# Reshaping a nanobody against an HrcA domain protein

The target is the heat-inducible transcription repressor HrcA C-terminal domain-containing protein from the Parcubacteria group.

Its sequence: MLIIKMETRQQEILNLVIKEYSETAEPVGSQILVEKYKLDISPAPVRMEMVELSEGGYLNQPYTSAGRVPTDKAYRFFVDQLPPGQSFRQ

Our starting nanobody, numbered sequentially along the chain: QVQLQESGGGLVQPGGSLRLSCAASGFTSNTLYMSWVRQAPGEGREWVSGITIPTGGTDYADSVKGRFTIARDNVKNTLYLLMDSLKSDDTAVYYCAKLYLEEYGGSYTIKVSWGQGTQVTVSS

A model of the two together, with the target as the first chain:
């Protein structure tokens, strides 16, 4: 079970950026997230959360005006949330 | 659900080599990332290496760069860690981890599966 340590909105947006990037391998914009995943918020708040995620090192903008791509820190964030060995050598 | 099984650990002399394997059972079309994480006695977990899917991008901890290689076989659904030039500091239990996506009614959650670990011991 995943335990979320960042704000829930930021976590949801990070999840969707990772999902979209895993399918397209293209930088992800806020507009596509809102439209494709039918979010009940507008692109502007989504874009602001993506900027904050980038400032935190979870997303990167590969060039000016590009959308965002996940960084290694983003993937490692999820790996670090559960300790290994919860099952005792089953 | 997805189960992970590591193998290939053992006792090896300094300078030696090992190949770790992580076989995934259950299907993985929703896999986002796989990685190796190690834990030495009395220490916290140390991320070793990871590979993004489907892009295939790899990265390594500074402590293992140039000595370890991560690789994936999509046909066998197996993750490998090739370890060369082993040192005593590499002694640890090595775990395979997999990030995957689950969908719940239009919402998406990222989850982690872990293997049980395989012991690597570098000692003369």
């Amino acid at each position: 079970m995943l335990i979320i340590k960042m704000e829930t909105r930021q976590q949801e947006i990070l999840n969707l950026v990772i999902k979209e990037y895993s399918e397209t391998a293209e930088p992800v914009g806020s507009q596509i997230l809102v439209e494709k995943y039918k979010l009940d918020i507008s692109p502007a708040p989504v874009r602001m959360e993506m900027v904050e995620l980038s400032e935190g090192g979870y997303l990167n903008q590969p060039y000016t005006s590009a959308g965002r791509v996940p960084t290694d820190k983003a993937y490692r964030f999820f790996v670090d949330q559960l300790p290994p060995g919860q099952s005792f050598r089953q | 659900q997805v189960q992970l099984q590591e193998s290939g650990g053992g006792l090896v002399q300094p300078g030696g080599s090992l190949r770790l394997s992580c076989a995934a059972s259950g299907f993985t079309s929703n896999t986002l990332y796989m990685s190796w994480v190690r834990q030495a006695p009395g220490e916290g977990r140390e991320w070793v290496s990871g590979i993004t899917i489907p892009t295939g991008g790899t990265d390594y901890a500074d402590s293992v760069k140039g000595r370890f290689t991560i690789a994936r076989d999509n046909v066998k659904n197996t993750l490998y860690l090739l370890m060369d030039s082993l040192k005593s500091d590499d002694t640890a239990v090595y775990y395979c981890a997999k990030l995957y996506l689950e969908e719940y009614g239009g919402s998406y959650t990222i989850k982690v599966s872990w293997g049980q670990g395989t012991q690597v011991t570098v000692s003369s």

Every structure and binding effect we discuss is a computed prediction, and none is a measurement.

## The first two binding loops

We begin in the binder's CDR1 with p.Leu32Ser, and the predicted change in binding is essentially none. Leucine rests against target Ile18, while serine only grazes target Ile18, Ser22 and Tyr75. That packing seems dispensable, and we keep the starting design.

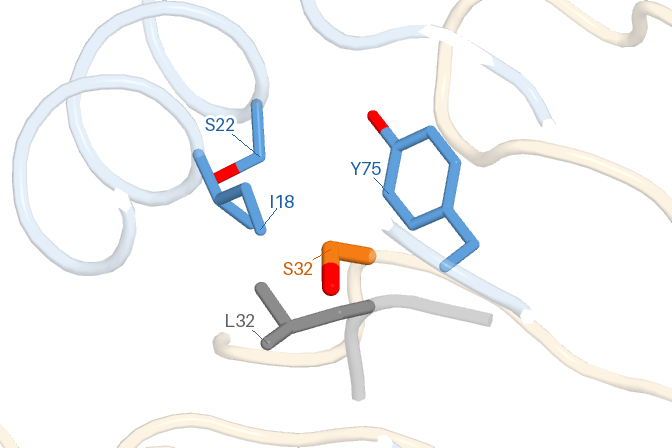
Here is p.Leu32Ser, old side chain gray and new orange, with target Ile18, Ser22 and Tyr75 in blue. Here and below, any dashes link polar atoms that lie close in one sampled model; only those that persist from model to model count as bonds in the text.

Next door, p.Tyr33Arg is predicted to disfavor complex formation. Tyrosine lies against target Tyr75 and Val79, a natural surface for a ring. Arginine cannot be placed reliably, so we can only suspect that the lost packing matters.

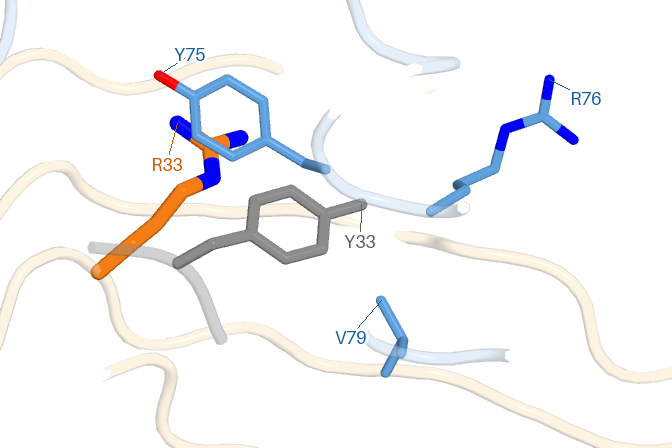
We see p.Tyr33Arg with target Tyr75, Arg76 and Val79.

After p.Asp59Phe in CDR2, predicted affinity stands above that of the running best. Aspartate puts a negative charge beside target Asp72. Phenylalanine touches the same residue without that repulsion, which plausibly explains the gain, and binder Thr55 also reaches target Ala25. We carry Phe59 forward.

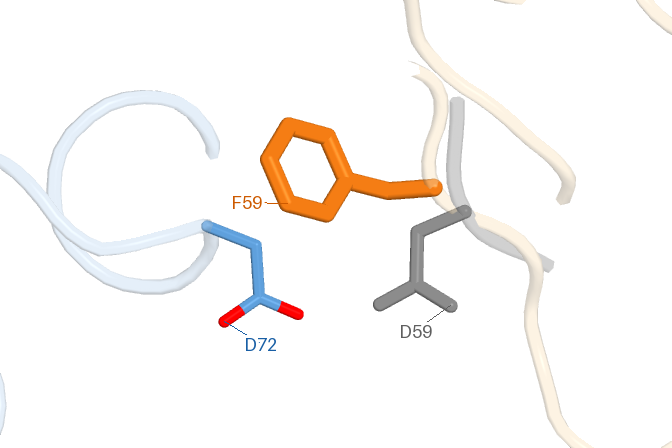
This is p.Asp59Phe beside target Asp72.

## Around the target's Asp72 to Val79 helix

For p.Val112Lys in CDR3, the computed change in binding is a decrease. Valine leans on target Phe78; lysine instead touches target Val79 and Leu82 and hydrogen-bonds to their backbones and that of Pro83. Those bonds may not repay the cost of stripping water from a charge.

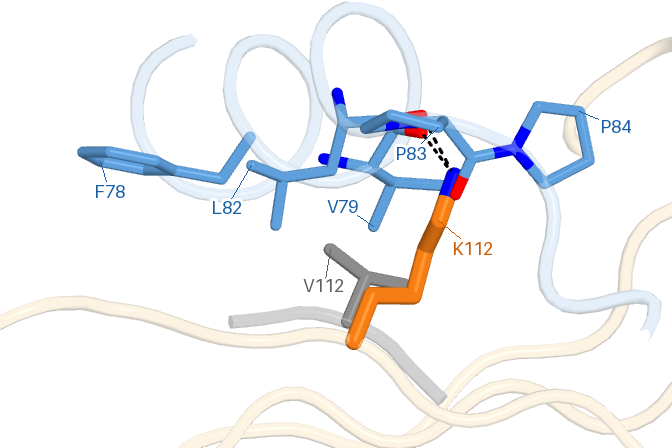
Target Phe78, Val79, Leu82 and Pro83 accompany p.Val112Lys.

Together, p.Gly57Ser and p.Phe59Asp are expected to disfavor complex formation. Binder position 57 makes no lasting contact either way. Aspartate again faces target Asp72, so renewed repulsion is our likelier explanation.

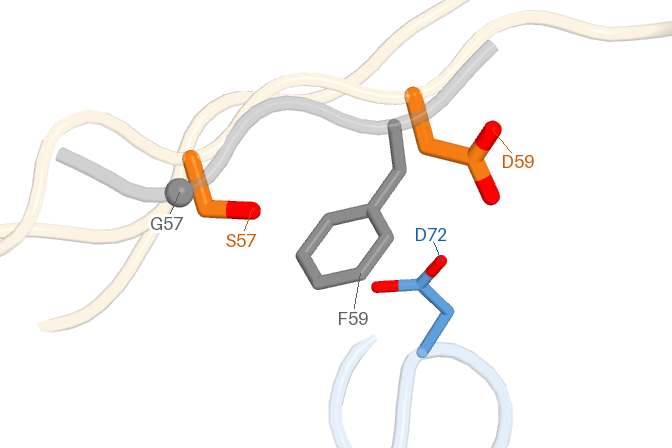
Here are p.Gly57Ser and p.Phe59Asp with target Asp72.

With p.Tyr33Asn, modelled affinity falls below that of the running best. Asparagine keeps target Tyr75 but loses Val79. The binder's framework residues Val37 and Trp47 pick up that valine, apparently without making up for the ring.

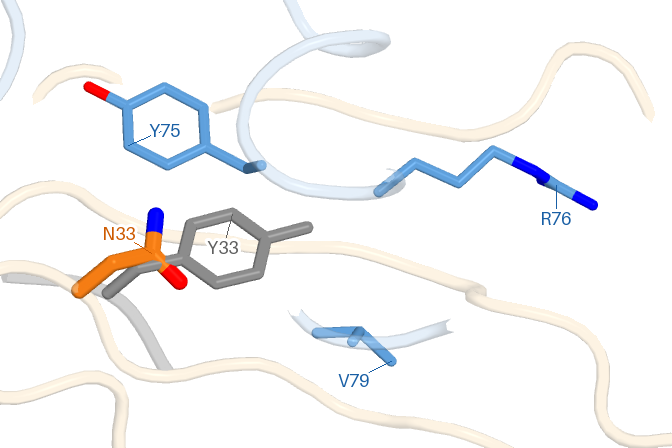
We see p.Tyr33Asn with target Tyr75, Arg76 and Val79.

For p.Leu99Ser in CDR3, the prediction is a decrease in binding. Leucine spans target Tyr75, Phe78 and Val79, whereas serine scarcely reaches Val79. A small polar group presumably leaves this hydrophobic patch poorly covered.

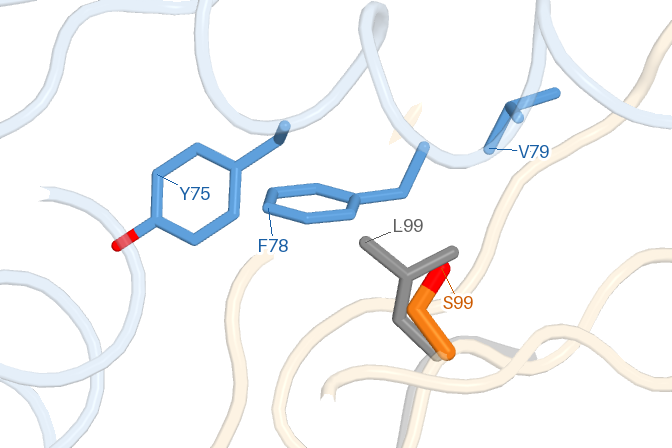
This is p.Leu99Ser with target Tyr75, Phe78 and Val79.

The variant combining p.Tyr33Asn and p.Leu99Val likely disfavors the modelled complex. Asparagine retains only target Tyr75, valine merely brushes the patch that leucine covers, and the binder shifts. Hydrophobicity without reach may be insufficient, although Asn33 already carries a penalty alone.

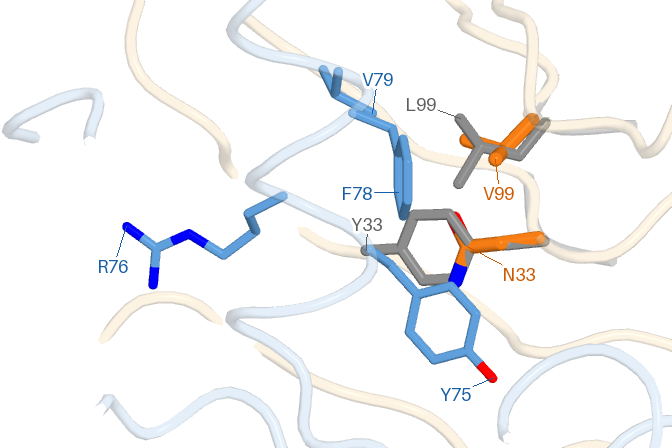
Target Tyr75, Arg76, Phe78 and Val79 accompany p.Tyr33Asn and p.Leu99Val.

## CDR3 and the target's Lys19 helix

After p.Tyr108Phe, computed affinity stands above that of the running best. The ring still meets target Leu16 and Lys19, leaves Tyr37, and packs against Asn15 where there was a backbone hydrogen bond. The binder repositions, and its Glu103 forms a salt bridge with target Lys19, though near the like-charged target Glu23. That rearrangement may supply the benefit, and we carry Phe108 forward.

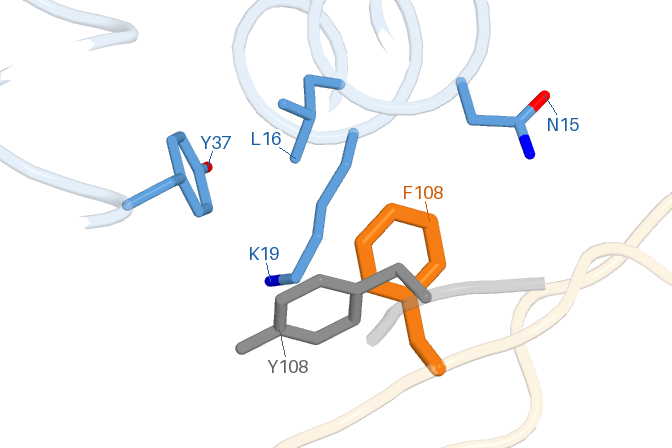
Here is p.Tyr108Phe with target Asn15, Leu16, Lys19 and Tyr37.

For p.Leu101Glu with p.Glu102Asn, predicted binding decreases. Binder position 101 trades packing against target Lys19 for a salt bridge, while 102 has no stable contact before or after. The pose moves and binder Glu103 loses its own bridge, so we seem to give up packing just to exchange one ion pair for another.

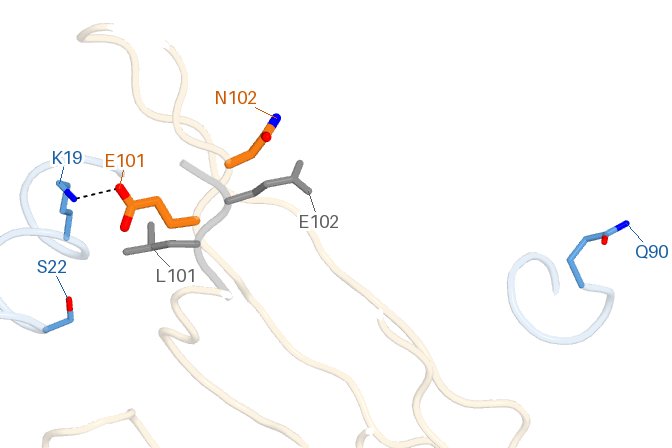
We see p.Leu101Glu and p.Glu102Asn with target Lys19, Ser22 and Gln90.

Pairing p.Phe59Asp with p.Ile110Pro is predicted to disfavor complex formation strongly. Repulsion at target Asp72 returns, and binder Glu103 loses its salt bridge. Proline still touches target Asn15 and Phe78, but its constrained backbone may distort CDR3. We cannot apportion the loss.

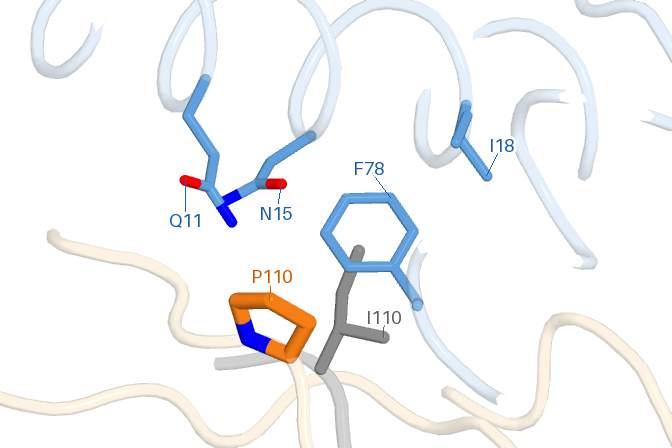
This is p.Ile110Pro with target Gln11, Asn15, Ile18 and Phe78.

## The tip of CDR2

With p.Thr55Ile, expected affinity stands about level with that of the running best. Both side chains meet target Tyr21 and Ala25, suggesting that extra hydrophobicity buys little here. We keep threonine.

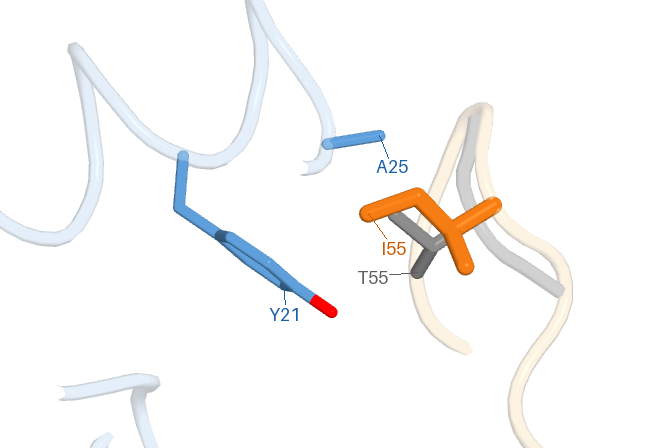
Target Tyr21 and Ala25 accompany p.Thr55Ile.

For p.Pro54Glu, computed binding is essentially unchanged. Contact moves from target Ser22 to Tyr21 and Ala25, with no salt bridge for the new charge. It looks like an even trade, and proline stays.

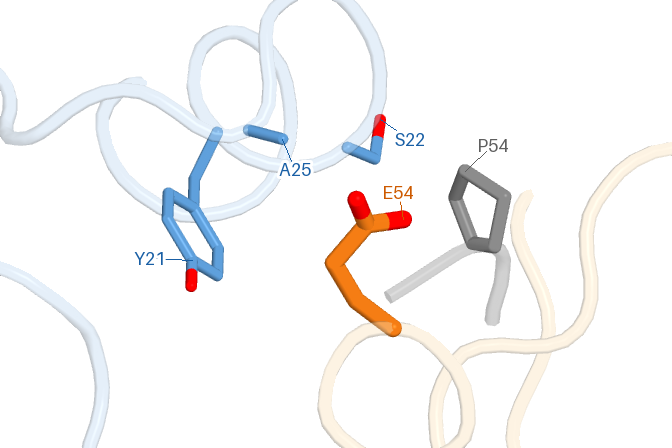
Here is p.Pro54Glu with target Tyr21, Ser22 and Ala25.

Together, p.Ile53Phe and the CDR3 substitution p.Ile110Val are expected to weigh heavily against complex formation. Binder position 53 still only skims target Ser22, and 110 still meets target Asn15 and Phe78. The contacts do not explain so large a loss.

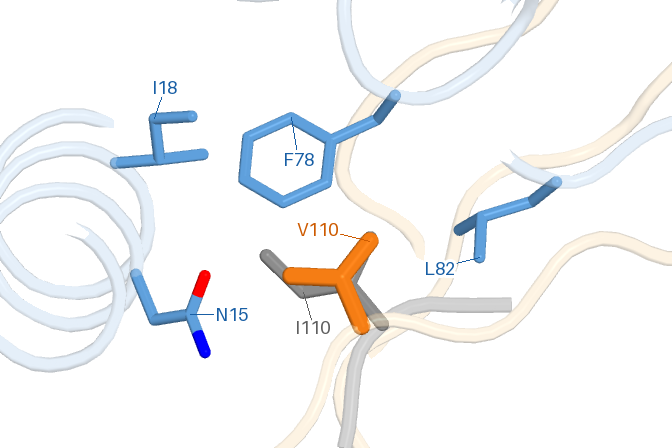
We see p.Ile110Val with target Asn15, Ile18, Phe78 and Leu82.

## Target Tyr75 and the CDR3 flank

After p.Tyr33Gly with p.Phe59Asp, predicted affinity stands below that of the running best. Glycine gives up the packing against target Tyr75 and Val79, while aspartate again confronts target Asp72. Our earlier single substitutions suggest that both contribute.

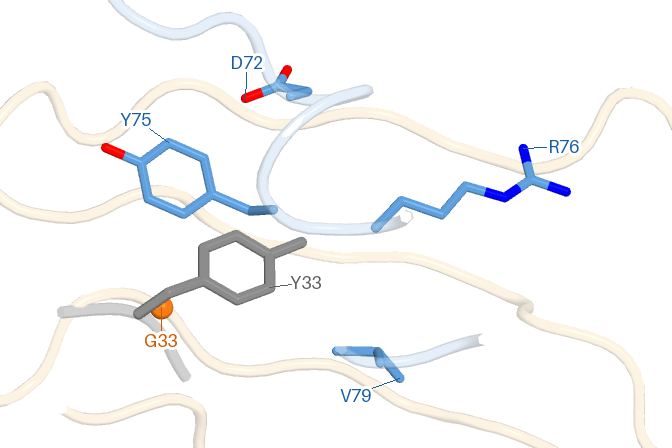
This is p.Tyr33Gly with target Asp72, Tyr75, Arg76 and Val79.

For p.Thr52Val with p.Phe108Gln, the modelled change in binding is a decrease. Valine preserves contact with target Tyr75. Glutamine hydrogen-bonds to target Lys19 but leaves Asn15 and Leu16, and the binder shifts, losing its Glu103 salt bridge. We might suspect the missing ring, though neither substitution is tested alone.

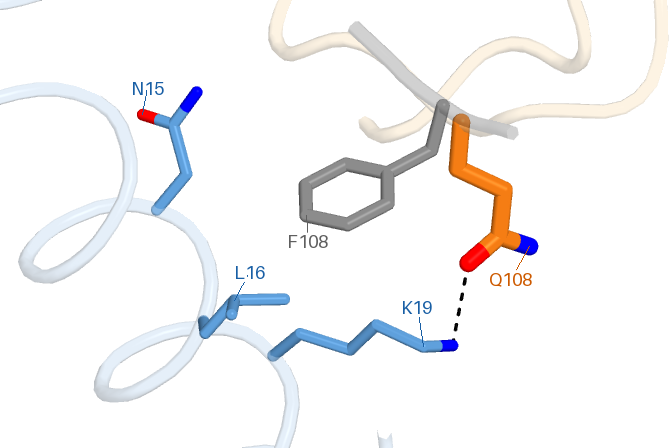
Target Asn15, Leu16 and Lys19 accompany p.Phe108Gln.

Combining p.Tyr33Trp and p.Thr52Ile is predicted to favor complex formation. Tryptophan keeps target Tyr75 and exchanges Val79 for Asp72 and Arg76, while binder Leu99 regains target Val79. Isoleucine, like threonine, sits against target Tyr75. Broader coverage of this helix may be the reason, but the credit belongs to the pair, and we carry both forward.

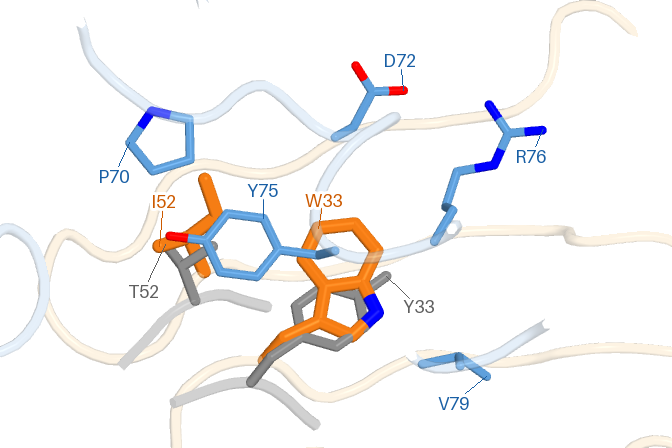
Here are p.Tyr33Trp and p.Thr52Ile with target Asp72, Tyr75, Arg76 and Val79.

After p.Lys111His, computed affinity is roughly level with that of the running best. Lysine rests against target Ser87, while histidine just grazes target Leu82. Neither contact appears decisive, and we keep lysine.

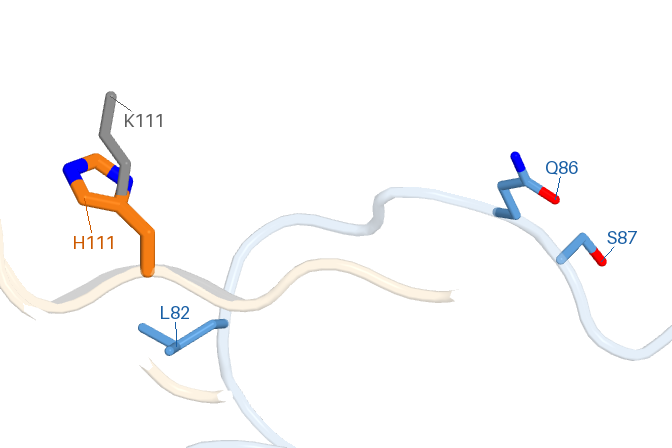
We see p.Lys111His with target Leu82, Gln86 and Ser87.

For p.Ile52Trp, the predicted change in binding is a large decrease. Tryptophan keeps target Tyr75 and adds Ile18, Tyr21 and Ser22. However, binder Trp33 loses target Arg76, and binder Leu99 loses target Val79. The bulky ring probably makes its contacts at the expense of more valuable ones.

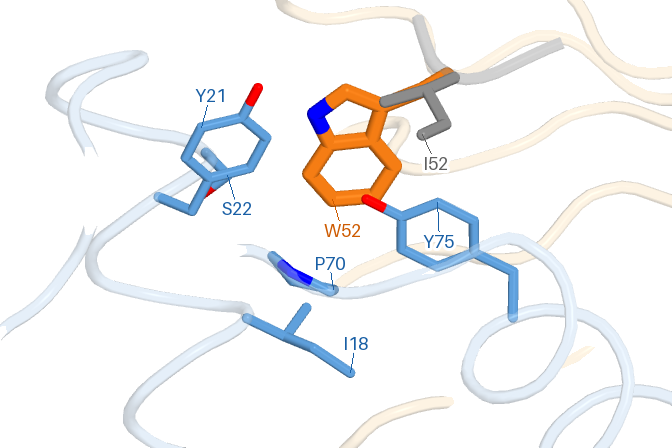
This is p.Ile52Trp with target Ile18, Tyr21, Ser22 and Tyr75.

## The whole interface

Our overall best carries p.Tyr33Trp, p.Thr52Ile, p.Asp59Phe and p.Tyr108Phe. It is predicted to bind far better than the starting design, and its interface is modelled with confidence.

Its sequence: QVQLQESGGGLVQPGGSLRLSCAASGFTSNTLWMSWVRQAPGEGREWVSGIIIPTGGTFYADSVKGRFTIARDNVKNTLYLLMDSLKSDDTAVYYCAKLYLEEYGGSFTIKVSWGQGTQVTVSS

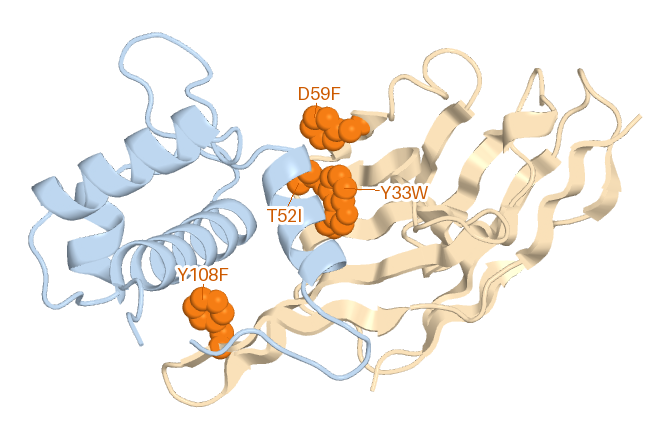
The final complex has the target in pale blue, the binder in pale orange and the substituted side chains as orange spheres.

So what does this target want? The predictions favor well-fitted hydrophobic cover over its Tyr75, Phe78 and Val79. On the binder, that means a large aromatic at 33, leucine's reach at 99, valine over lysine at 112, and a moderately sized residue such as isoleucine at 52. They also favor phenylalanine at 59, beside target Asp72, and at 108, against target Asn15, Leu16 and Lys19.

Binder Leu101, Glu103 and Ile110 look worth preserving, although no variant isolates them. Binder positions 32, 54, 55 and 111 tolerate the one substitution tried at each.

Finally, the predictions advise against a negative charge at binder position 59, small polar residues at 33 or 99, and tryptophan's bulk at 52. On this surface, a new hydrogen bond or salt bridge is not expected to make up for the hydrophobic packing it replaces.